# Editing a minibinder against Yarrowia LSm1

A glutamate on a strand of LSm1, the U6 snRNA-associated Sm-like protein from Yarrowia, offered both its backbone and its charged side chain to an 86-residue minibinder. All structures and outcomes described here were computed, and none was measured.

Target sequence: METREDGLLPSQAFTTAAALLPVIDRKVVVTLRGGRKFFGILRSFDQFANLVLQDTYEKYYAVPEKVYGEEYRGTYIIRGENVELMGEVNLDEDLAAIDYEEKHGVTLNGYKKVEFAEAKKLALKTLQKEAKEIKAKNELLMGI

Starting binder: MTIAELLRYVNTIIFIRGRESILERLKRELEEIEPLREESDDEDDEEIEEMREELKKIIKFLEEEDSADAIFFNRRNGKIVVIELD

A model of the two together, with the target as the first chain:
């Protein structure tokens, strides 16, 4: 199997199944529009990327404040229409990150764990502020 | 968690919806990561440059593939492919 220099595969398309089948029974991260983020084990999906996760945690990261919070959700169904991005978690990195946080009190990226409600409030405040800035910028660029 | 931070944590990532919003976030994140200093031999600077290059590659692909339903990025081999959603 050989790829050309830049690693891109021209004119190649995959279905939802081709992308998601290898990820079944693996830990995933799913980011929804509106800032919601979930970590859990992918157990099933359909052609619309509706997802069933098991052992799911909902997390919020407040990036300027460098805090995060999480809340256990158990078995959770995600509507595909809301999915912005999804990734297969690297388990070695995940384990190393857990160990690092236990030893240092912050994550590798510098986030400190706080109560879920606090992290959610701060994260949503930042998203709201950014949405207002984008709207104002777009109105300015449109002129009137 | 920024998208750049997420990329260092996953084996693969699929960008499914919100292409314009994701593209704007990626560009803002790239601007916030300092460029490599010219005469630096610091190992941390090399890691930062790798992150910047990954973001640039994804941004370029998203800008050029405006008709794609979804984009799959495989971090293990650096390949990006188009996904057609059913």
């Amino acid at each position: 199997m050989e790829t050309r220099e830049d690693g891109l595969l021209p004119s190649q398309a995959f279905t939802t199944a081709a992308a998601l089948l290898p990820v079944i029974d693996r830990k995933v991260v799913v980011t929804l529009r509106g800032g919601r983020k979930f970590f859990g084990i992918l157990r099933s999906f359909d052609q619309f990327a509706n997802l069933v996760l098991q052992d799911t945690y909902e997390k919020y990261y407040a990036v300027p404040e460098k805090v995060y919070g999480e809340e256990y959700r158990g078995t959770y169904i995600i509507r595909g229409e809301n999915v912005e991005l999804m990734g297969e978690v690297n388990l070695d990195e995940d384990l190393a990150a857990i160990d690092y946080e236990e030893k240092h009190g912050v994550t590798l990226n510098g986030y400190k764990k706080v109560e879920f409600a606090e992290a959610k409030k701060l994260a949503l405040k930042t998203l709201q502020k950014e949405a207002k800035e984008i709207k104002a910028k777009n109105e300015l660029l449109m002129g009137i | 968690m920024t998208i750049a931070e997420l990329l260092r944590y996953v084996n693969t990532i699929i960008f499914i919806r919100g292409r314009e919003s994701i593209l704007e976030r990626l560009k803002r994140e790239l601007e916030e990561i300092e460029p490599l200093r010219e005469e630096s031999d610091d190992e941390d600077d090399e890691e930062i440059e790798e992150m910047r290059e990954e973001l640039k590659k994804i941004i370029k692909f998203l800008e050029e593939e405006d008709s794609a339903d979804a984009i799959f990025f495989n971090r293990r081999n650096g390949k990006i492919v188009v996904i057609e959603l059913d």

That glutamate was the target's Glu88. The binder's first strand paired with the target from Glu84 to Glu88, its first helix lay against Val29 and Leu85, and its third strand ran beside Phe14. Each round edited the working design, the best so far, and was compared with it.

## Round 1: Asn11 to Gly, Ser21 to Glu, Val82 to Ile

The binder's Asn11 hydrogen-bonded to and packed against the target's Glu88 and Asn90. Ser21 had no stable contact, and Val82 paired with the backbone of target Phe14. Predicted affinity diminished with these edits.

Gly11 kept only the backbone bond to Glu88, and Glu21 sat near the like charge of target Glu84. Either could have outweighed Ile82's added contacts with target Ser11 and Gln12.

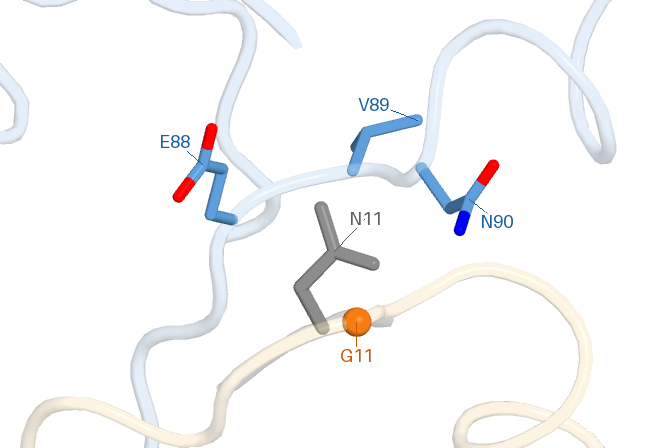
Asn11 to Gly beside target Glu88, Val89 and Asn90, with the old side chain gray, the new one orange and the target's residues blue. The close-ups each come from a single predicted structure, whose polar contacts are dashed; the text counts only contacts that most of the models share.

## Round 2: Val10 to Met

The binder's Val10 rested on the target's Gly87 and Glu88. Carrying methionine there, the binder was impaired in predicted binding.

Met10 kept both contacts and reached target Val29, so the contacts did not explain the loss. A compact, branched residue may have suited the entry to the strand better.

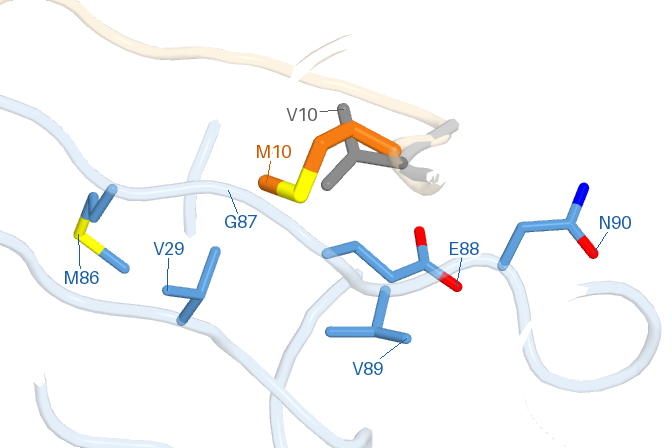
Val10 to Met with target Val29 and Met86 through Asn90.

## Round 3: Asn11 to Gly

The binder's Asn11, whose amide engaged target Glu88 and Asn90, was changed alone. The variant's modelled affinity decreased.

Only its backbone bond to Glu88 survived, and farther along, binder Ile16 lost its pairing with target Glu84. Glycine probably both removed useful hydrogen bonds and loosened the strand.

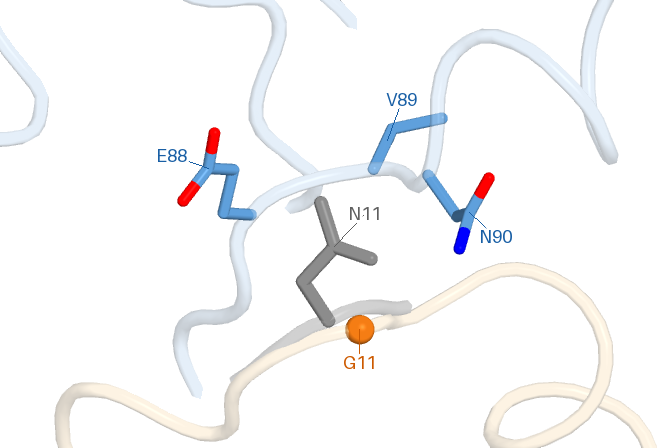
Asn11 to Gly near target Glu88, Val89 and Asn90.

## Round 4: Ile13 to Leu

The binder's Ile13 lay against the target's Leu85. Leucine left the predicted interaction about the same, and the edit was not kept.

Leu13 only grazed target Met86 and Gly87, while binder Ile3 picked up Leu85, perhaps compensating.

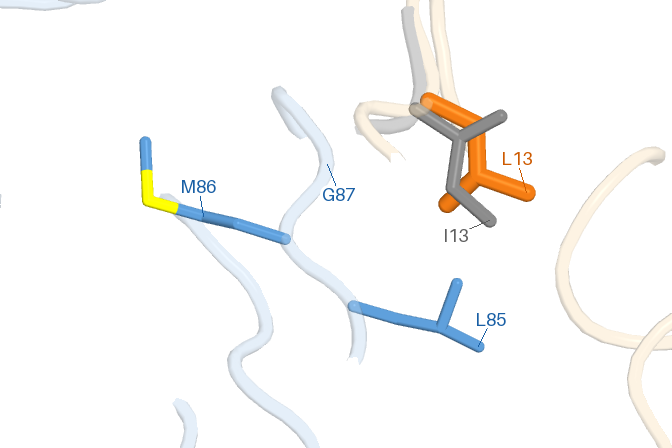
Ile13 to Leu with target Leu85, Met86 and Gly87.

## Round 5: Leu6 to Met, Arg25 to Met, Val81 to Ile

The binder's Leu6 covered target Val29 and Leu85, Arg25 formed a salt bridge with target Glu84, and Val81 touched target Phe14. Computed affinity following these edits turned out lower.

Met6 preserved the packing, but Met25 merely brushed Glu84 and Ile81 had no lasting contact. The lost salt bridge was a plausible cause, though it was not isolated.

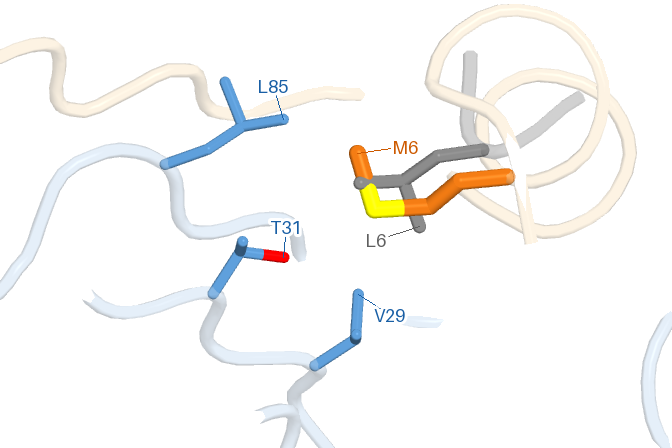
Leu6 to Met with target Val29, Thr31 and Leu85.

## Round 6: Ile22 to Val

The binder's Ile22, in the second helix, made only glancing contact with target Glu84. With valine, predicted affinity fell below that of the working design.

Val22 packed against Glu84, yet binder Asn11 lost its side-chain hold on target Glu88, and binder Ile16 its pairing with Glu84. The smaller side chain may have shifted how the helix supported the strand.

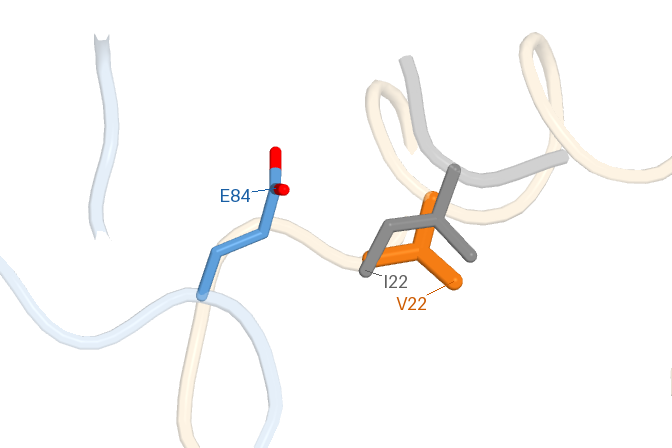
Ile22 to Val beside target Glu84.

## Round 7: Glu5 to Asp

The binder's Glu5 formed a salt bridge with target Lys66, packed against Asn109 and Tyr111, and hydrogen-bonded to Tyr111. With aspartate, the binder was expected to bind less well.

Asp5 made just a hydrogen bond to Asn109. The charge was unchanged, so the shorter side chain probably could not reach Lys66 and Tyr111.

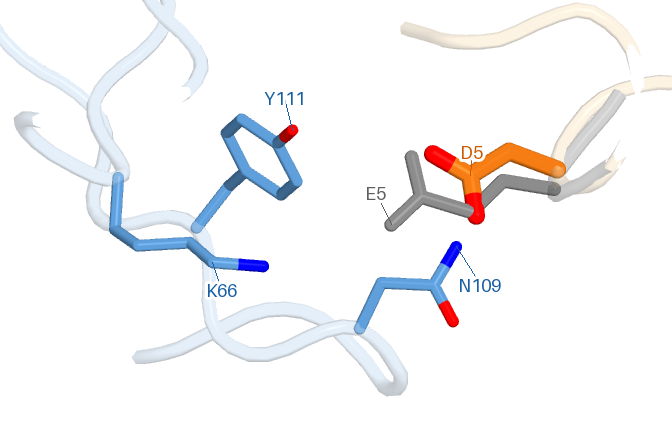
Glu5 to Asp with target Lys66, Asn109 and Tyr111.

## Round 8: Val10 to Met, Asn11 to Gly, Lys79 to Glu

The binder's Val10 touched target Gly87 and Glu88, Asn11 engaged Glu88 and Asn90, and Lys79 lay on target Gly7. This variant's predicted affinity decreased.

Met10 traded Glu88 for Val29, Gly11 retained only backbone pairing, and Glu79 found no regular partner. The first two edits had each been unfavorable alone, so the effect of Glu79 remained unclear.

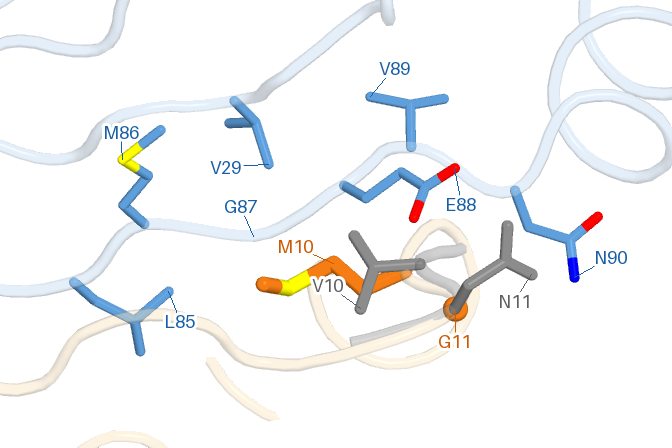
Val10 to Met and Asn11 to Gly with target Val29 and Leu85 through Asn90.

## Round 9: Phe15 to Tyr

The binder's Phe15 packed against the target's Leu85. Tyrosine greatly weakened the modelled interaction.

Tyr15 left Leu85 and only skimmed target Glu84 and Met86, while binder Val10 and Asn11 also lost some packing. The added hydroxyl probably fitted poorly in a close, nonpolar space.

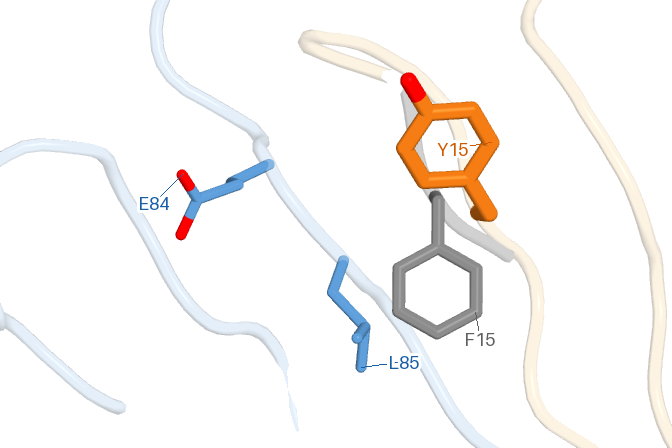
Phe15 to Tyr with target Glu84 and Leu85.

## Round 10: Phe15 to Ala, Val81 to Ile, Ile83 to Trp

The binder's Phe15 sat on target Leu85, while Val81 and Ile83 both touched target Phe14. Predicted affinity after these edits came out lower.

Ala15 hardly reached target Glu84 or Leu85, and Ile81 stayed on Phe14. Trp83 moved onto target Thr16 and Ala19, hydrogen-bonding to the threonine. Removing the ring at position 15 may have left a cavity, but the edits could not be separated.

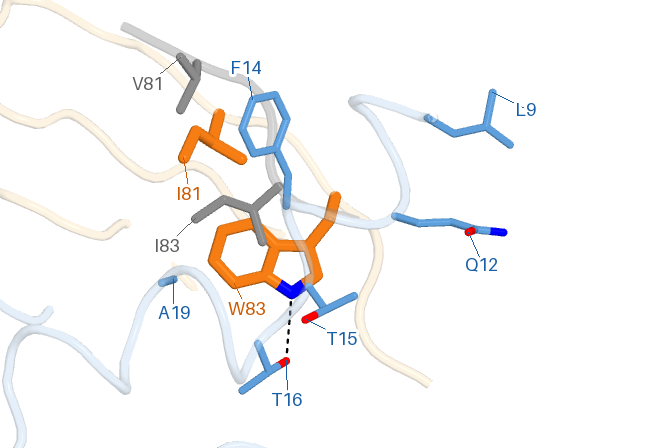
Ile83 to Trp and Val81 to Ile with target Leu9, Gln12, Phe14, Thr15, Thr16 and Ala19.

## Round 11: Arg25 to Lys, Arg37 to Leu, Val81 to Lys

The binder's Arg25 formed a salt bridge with target Glu84, Arg37 had no consistent target contact, and Val81 touched target Phe14. Predicted affinity improved, and all three edits entered the working design.

Lys25 kept the salt bridge, Leu37 stayed clear of the target, and Lys81 packed on Phe14, presumably through its hydrocarbon stem. Binder Tyr9 gained target Leu108, and binder Phe72 gained Phe14. Better packing may have helped, but no single edit could be credited.

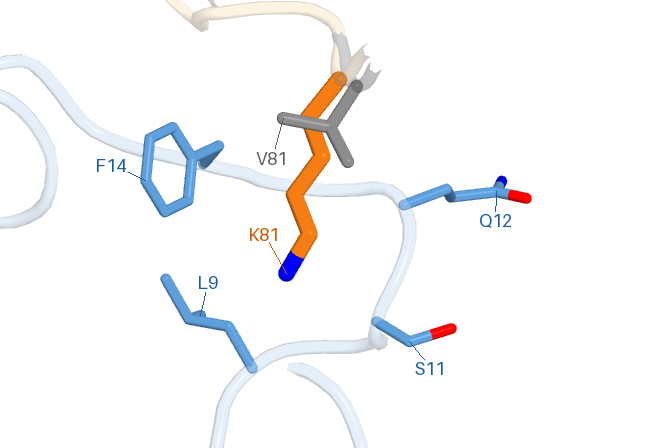
Val81 to Lys with target Leu9, Ser11, Gln12 and Phe14.

## Round 12: Asn11 to Gly

In the new working design, binder Asn11 still engaged target Glu88 and Asn90. Carrying glycine, the binder was severely impaired in predicted binding.

As in round 3, the side-chain contacts vanished, binder Ile13 left target Leu85, and binder Ile16 unpaired from target Glu84. The repetition suggested that glycine disturbed the strand well beyond its own position.

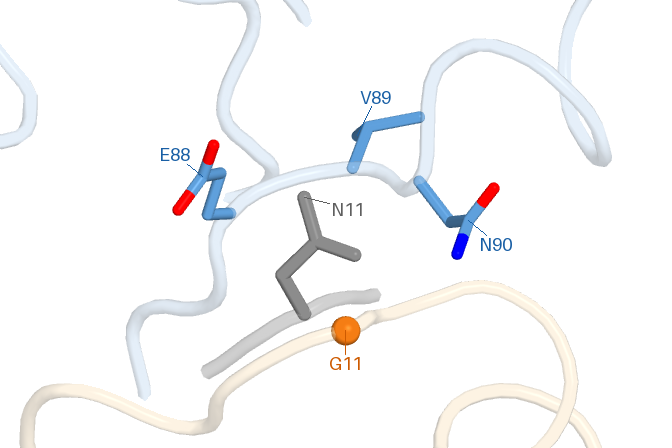
Asn11 to Gly facing target Glu88, Val89 and Asn90.

## Round 13: Lys81 to Ile

The binder's Lys81 leaned on the target's Phe14. The isoleucine variant's computed affinity decreased.

Ile81 held no stable contact, and binder Phe72 also lost Phe14. Lysine's flexibility or charge may have suited this spot. Isoleucine had reached Phe14 in round 10 but not in round 5, so its fit seemed to depend on its surroundings.

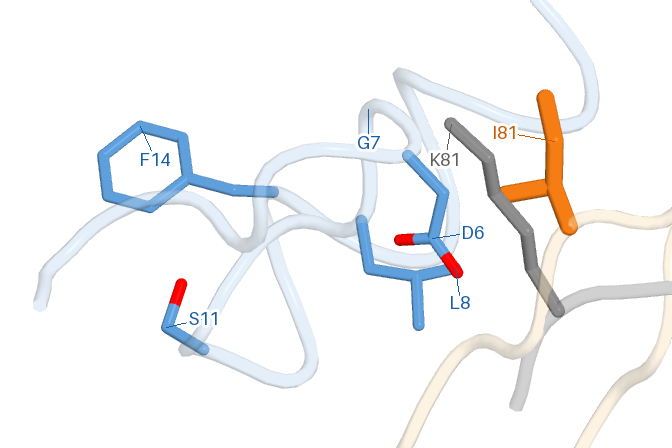
Lys81 to Ile with target Asp6, Gly7, Leu8, Ser11 and Phe14.

## Round 14: Asn11 to Ile, Phe15 to Trp, Ile83 to Leu

The binder's Asn11 bonded to target Glu88 and Asn90, Phe15 met target Leu85, and Ile83 touched target Phe14 and Thr15. Together, the edits weakened the predicted interaction sharply.

Ile11 kept backbone pairing and packed on Asn90, but could form no side-chain hydrogen bonds. Trp15 left Leu85 for target Ala49 and Val83 and paired with the backbone of Met86. Leu83 exchanged Phe14 for target Ala19. Lost polar contacts and an oversized ring were both plausible causes.

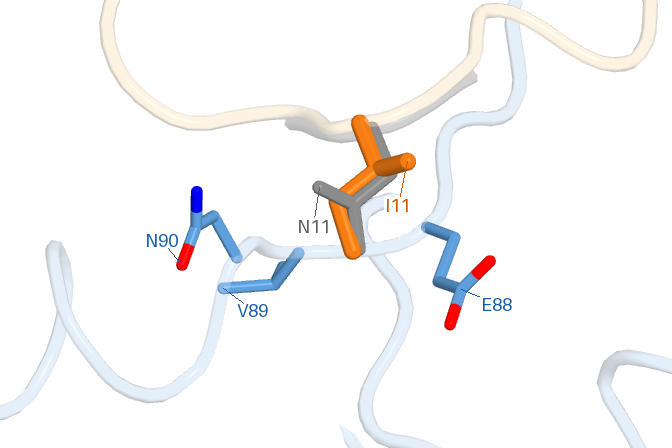
Asn11 to Ile with target Glu88, Val89 and Asn90.

## Round 15: Leu6 to Phe, Ile16 to Leu, Lys25 to Leu

The binder's Leu6 covered target Val29 and Leu85. Ile16 touched target Val83 and paired with the backbone of Glu84, whose charge Lys25 met. Modelled affinity following these edits turned out far lower.

Phe6 added target Met86 and Leu16 kept the old contacts, but Leu25 lost the salt bridge. Binder Tyr9 moved from target Ala97, Leu108 and Asn109 to Phe39, Val89 and Asp94. The missing charge, or a first helix displaced by the ring, could have been responsible.

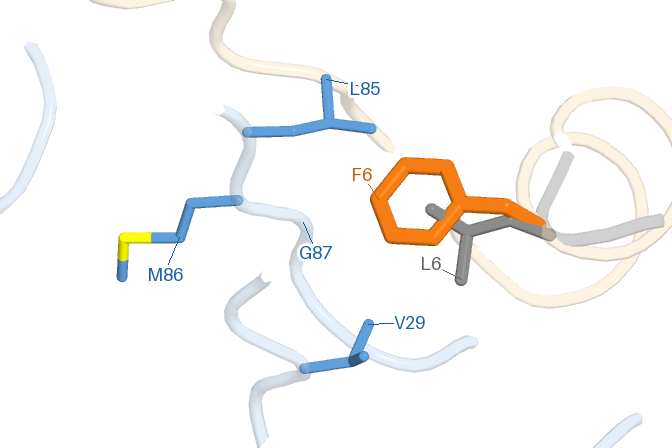
Leu6 to Phe with target Val29, Leu85, Met86 and Gly87.

## Round 16: Ile13 to Tyr

The binder's Ile13 packed against the target's Leu85. With tyrosine, predicted affinity rose over the working design, and the edit was carried forward.

Tyr13 stayed on Leu85, which leucine had not done. Binder Thr12 gained a hydrogen bond to target Glu88, and binder Arg17 exchanged its bond to target Gly80 for backbone pairing with Val83. The ring may have covered Leu85 more fully and helped seat the strand.

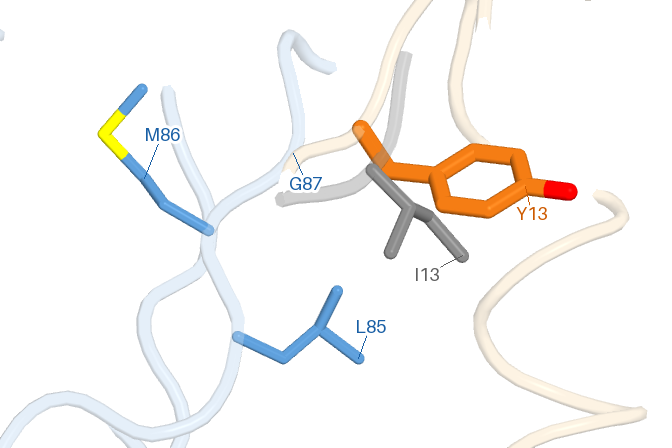
Ile13 to Tyr with target Leu85, Met86 and Gly87.

## Round 17: Ile83 to Ala

The binder's Ile83 now rested on the target's Thr15. Carrying alanine, the binder was predicted to bind far more weakly.

Ala83 touched target Phe14 instead, while binder Tyr9 lost target Leu108 and binder Arg17 lost its packing on target Val83. A methyl group was probably too small to fill the space against Thr15.

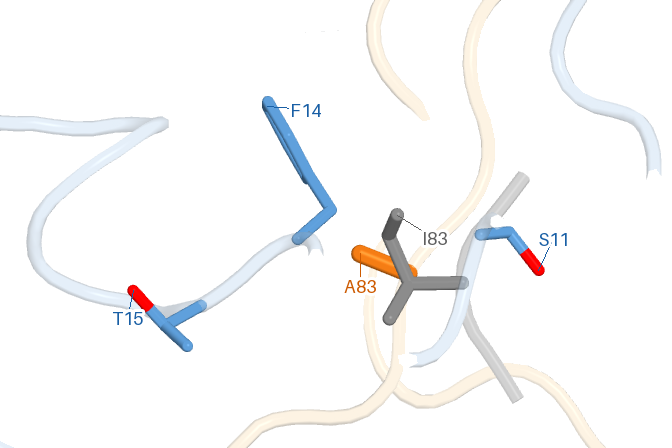
Ile83 to Ala with target Ser11, Phe14 and Thr15.

## The resulting design

The best design came from round 16 and carried Ile13 to Tyr, Arg25 to Lys, Arg37 to Leu and Val81 to Lys. It was predicted to bind far better than the start, with a confidently modelled interface.

Final binder: MTIAELLRYVNTYIFIRGRESILEKLKRELEEIEPLLEESDDEDDEEIEEMREELKKIIKFLEEEDSADAIFFNRRNGKIKVIELD

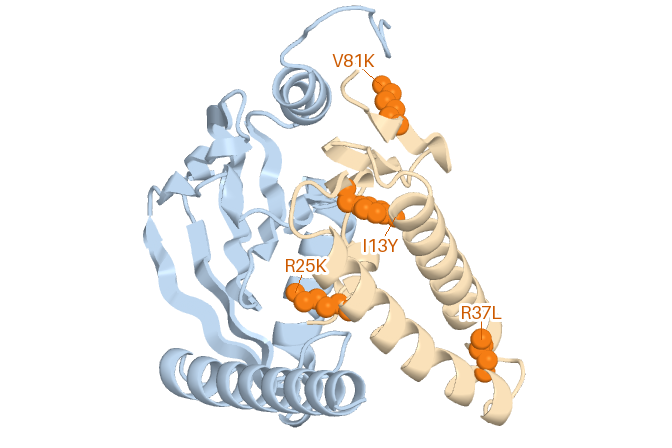
The whole final complex, with the target pale blue, the binder pale orange and the side chains that differ from the start as orange spheres.

## What this target wants from a binder

The predictions favored a binder strand paired along the target's Val83 to Asn90, with Asn11 supplying a polar side chain at the Asn90 end and Val10 kept compact. Target Leu85 anchored the nonpolar packing, covered by binder Leu6, Tyr13 and Phe15. The two aromatic positions differed: tyrosine was favored at 13 but strongly disfavored at 15.

Around that strand, the models favored glutamate at binder position 5, long enough to reach target Lys66 and Tyr111, and isoleucine at 83 against target Thr15. Lysine was preferred to isoleucine at 81, although it held no steady contact in the final model. A positive charge at 25 opposite target Glu84 also appeared useful, though it was only ever removed alongside other edits.

The predictions argued against glycine at binder position 11, methionine at 10, and shorter side chains at 5, 22 and 83. Additional contacts were no guarantee of better predicted binding, and unfavorable edits often disturbed strand pairing several residues away.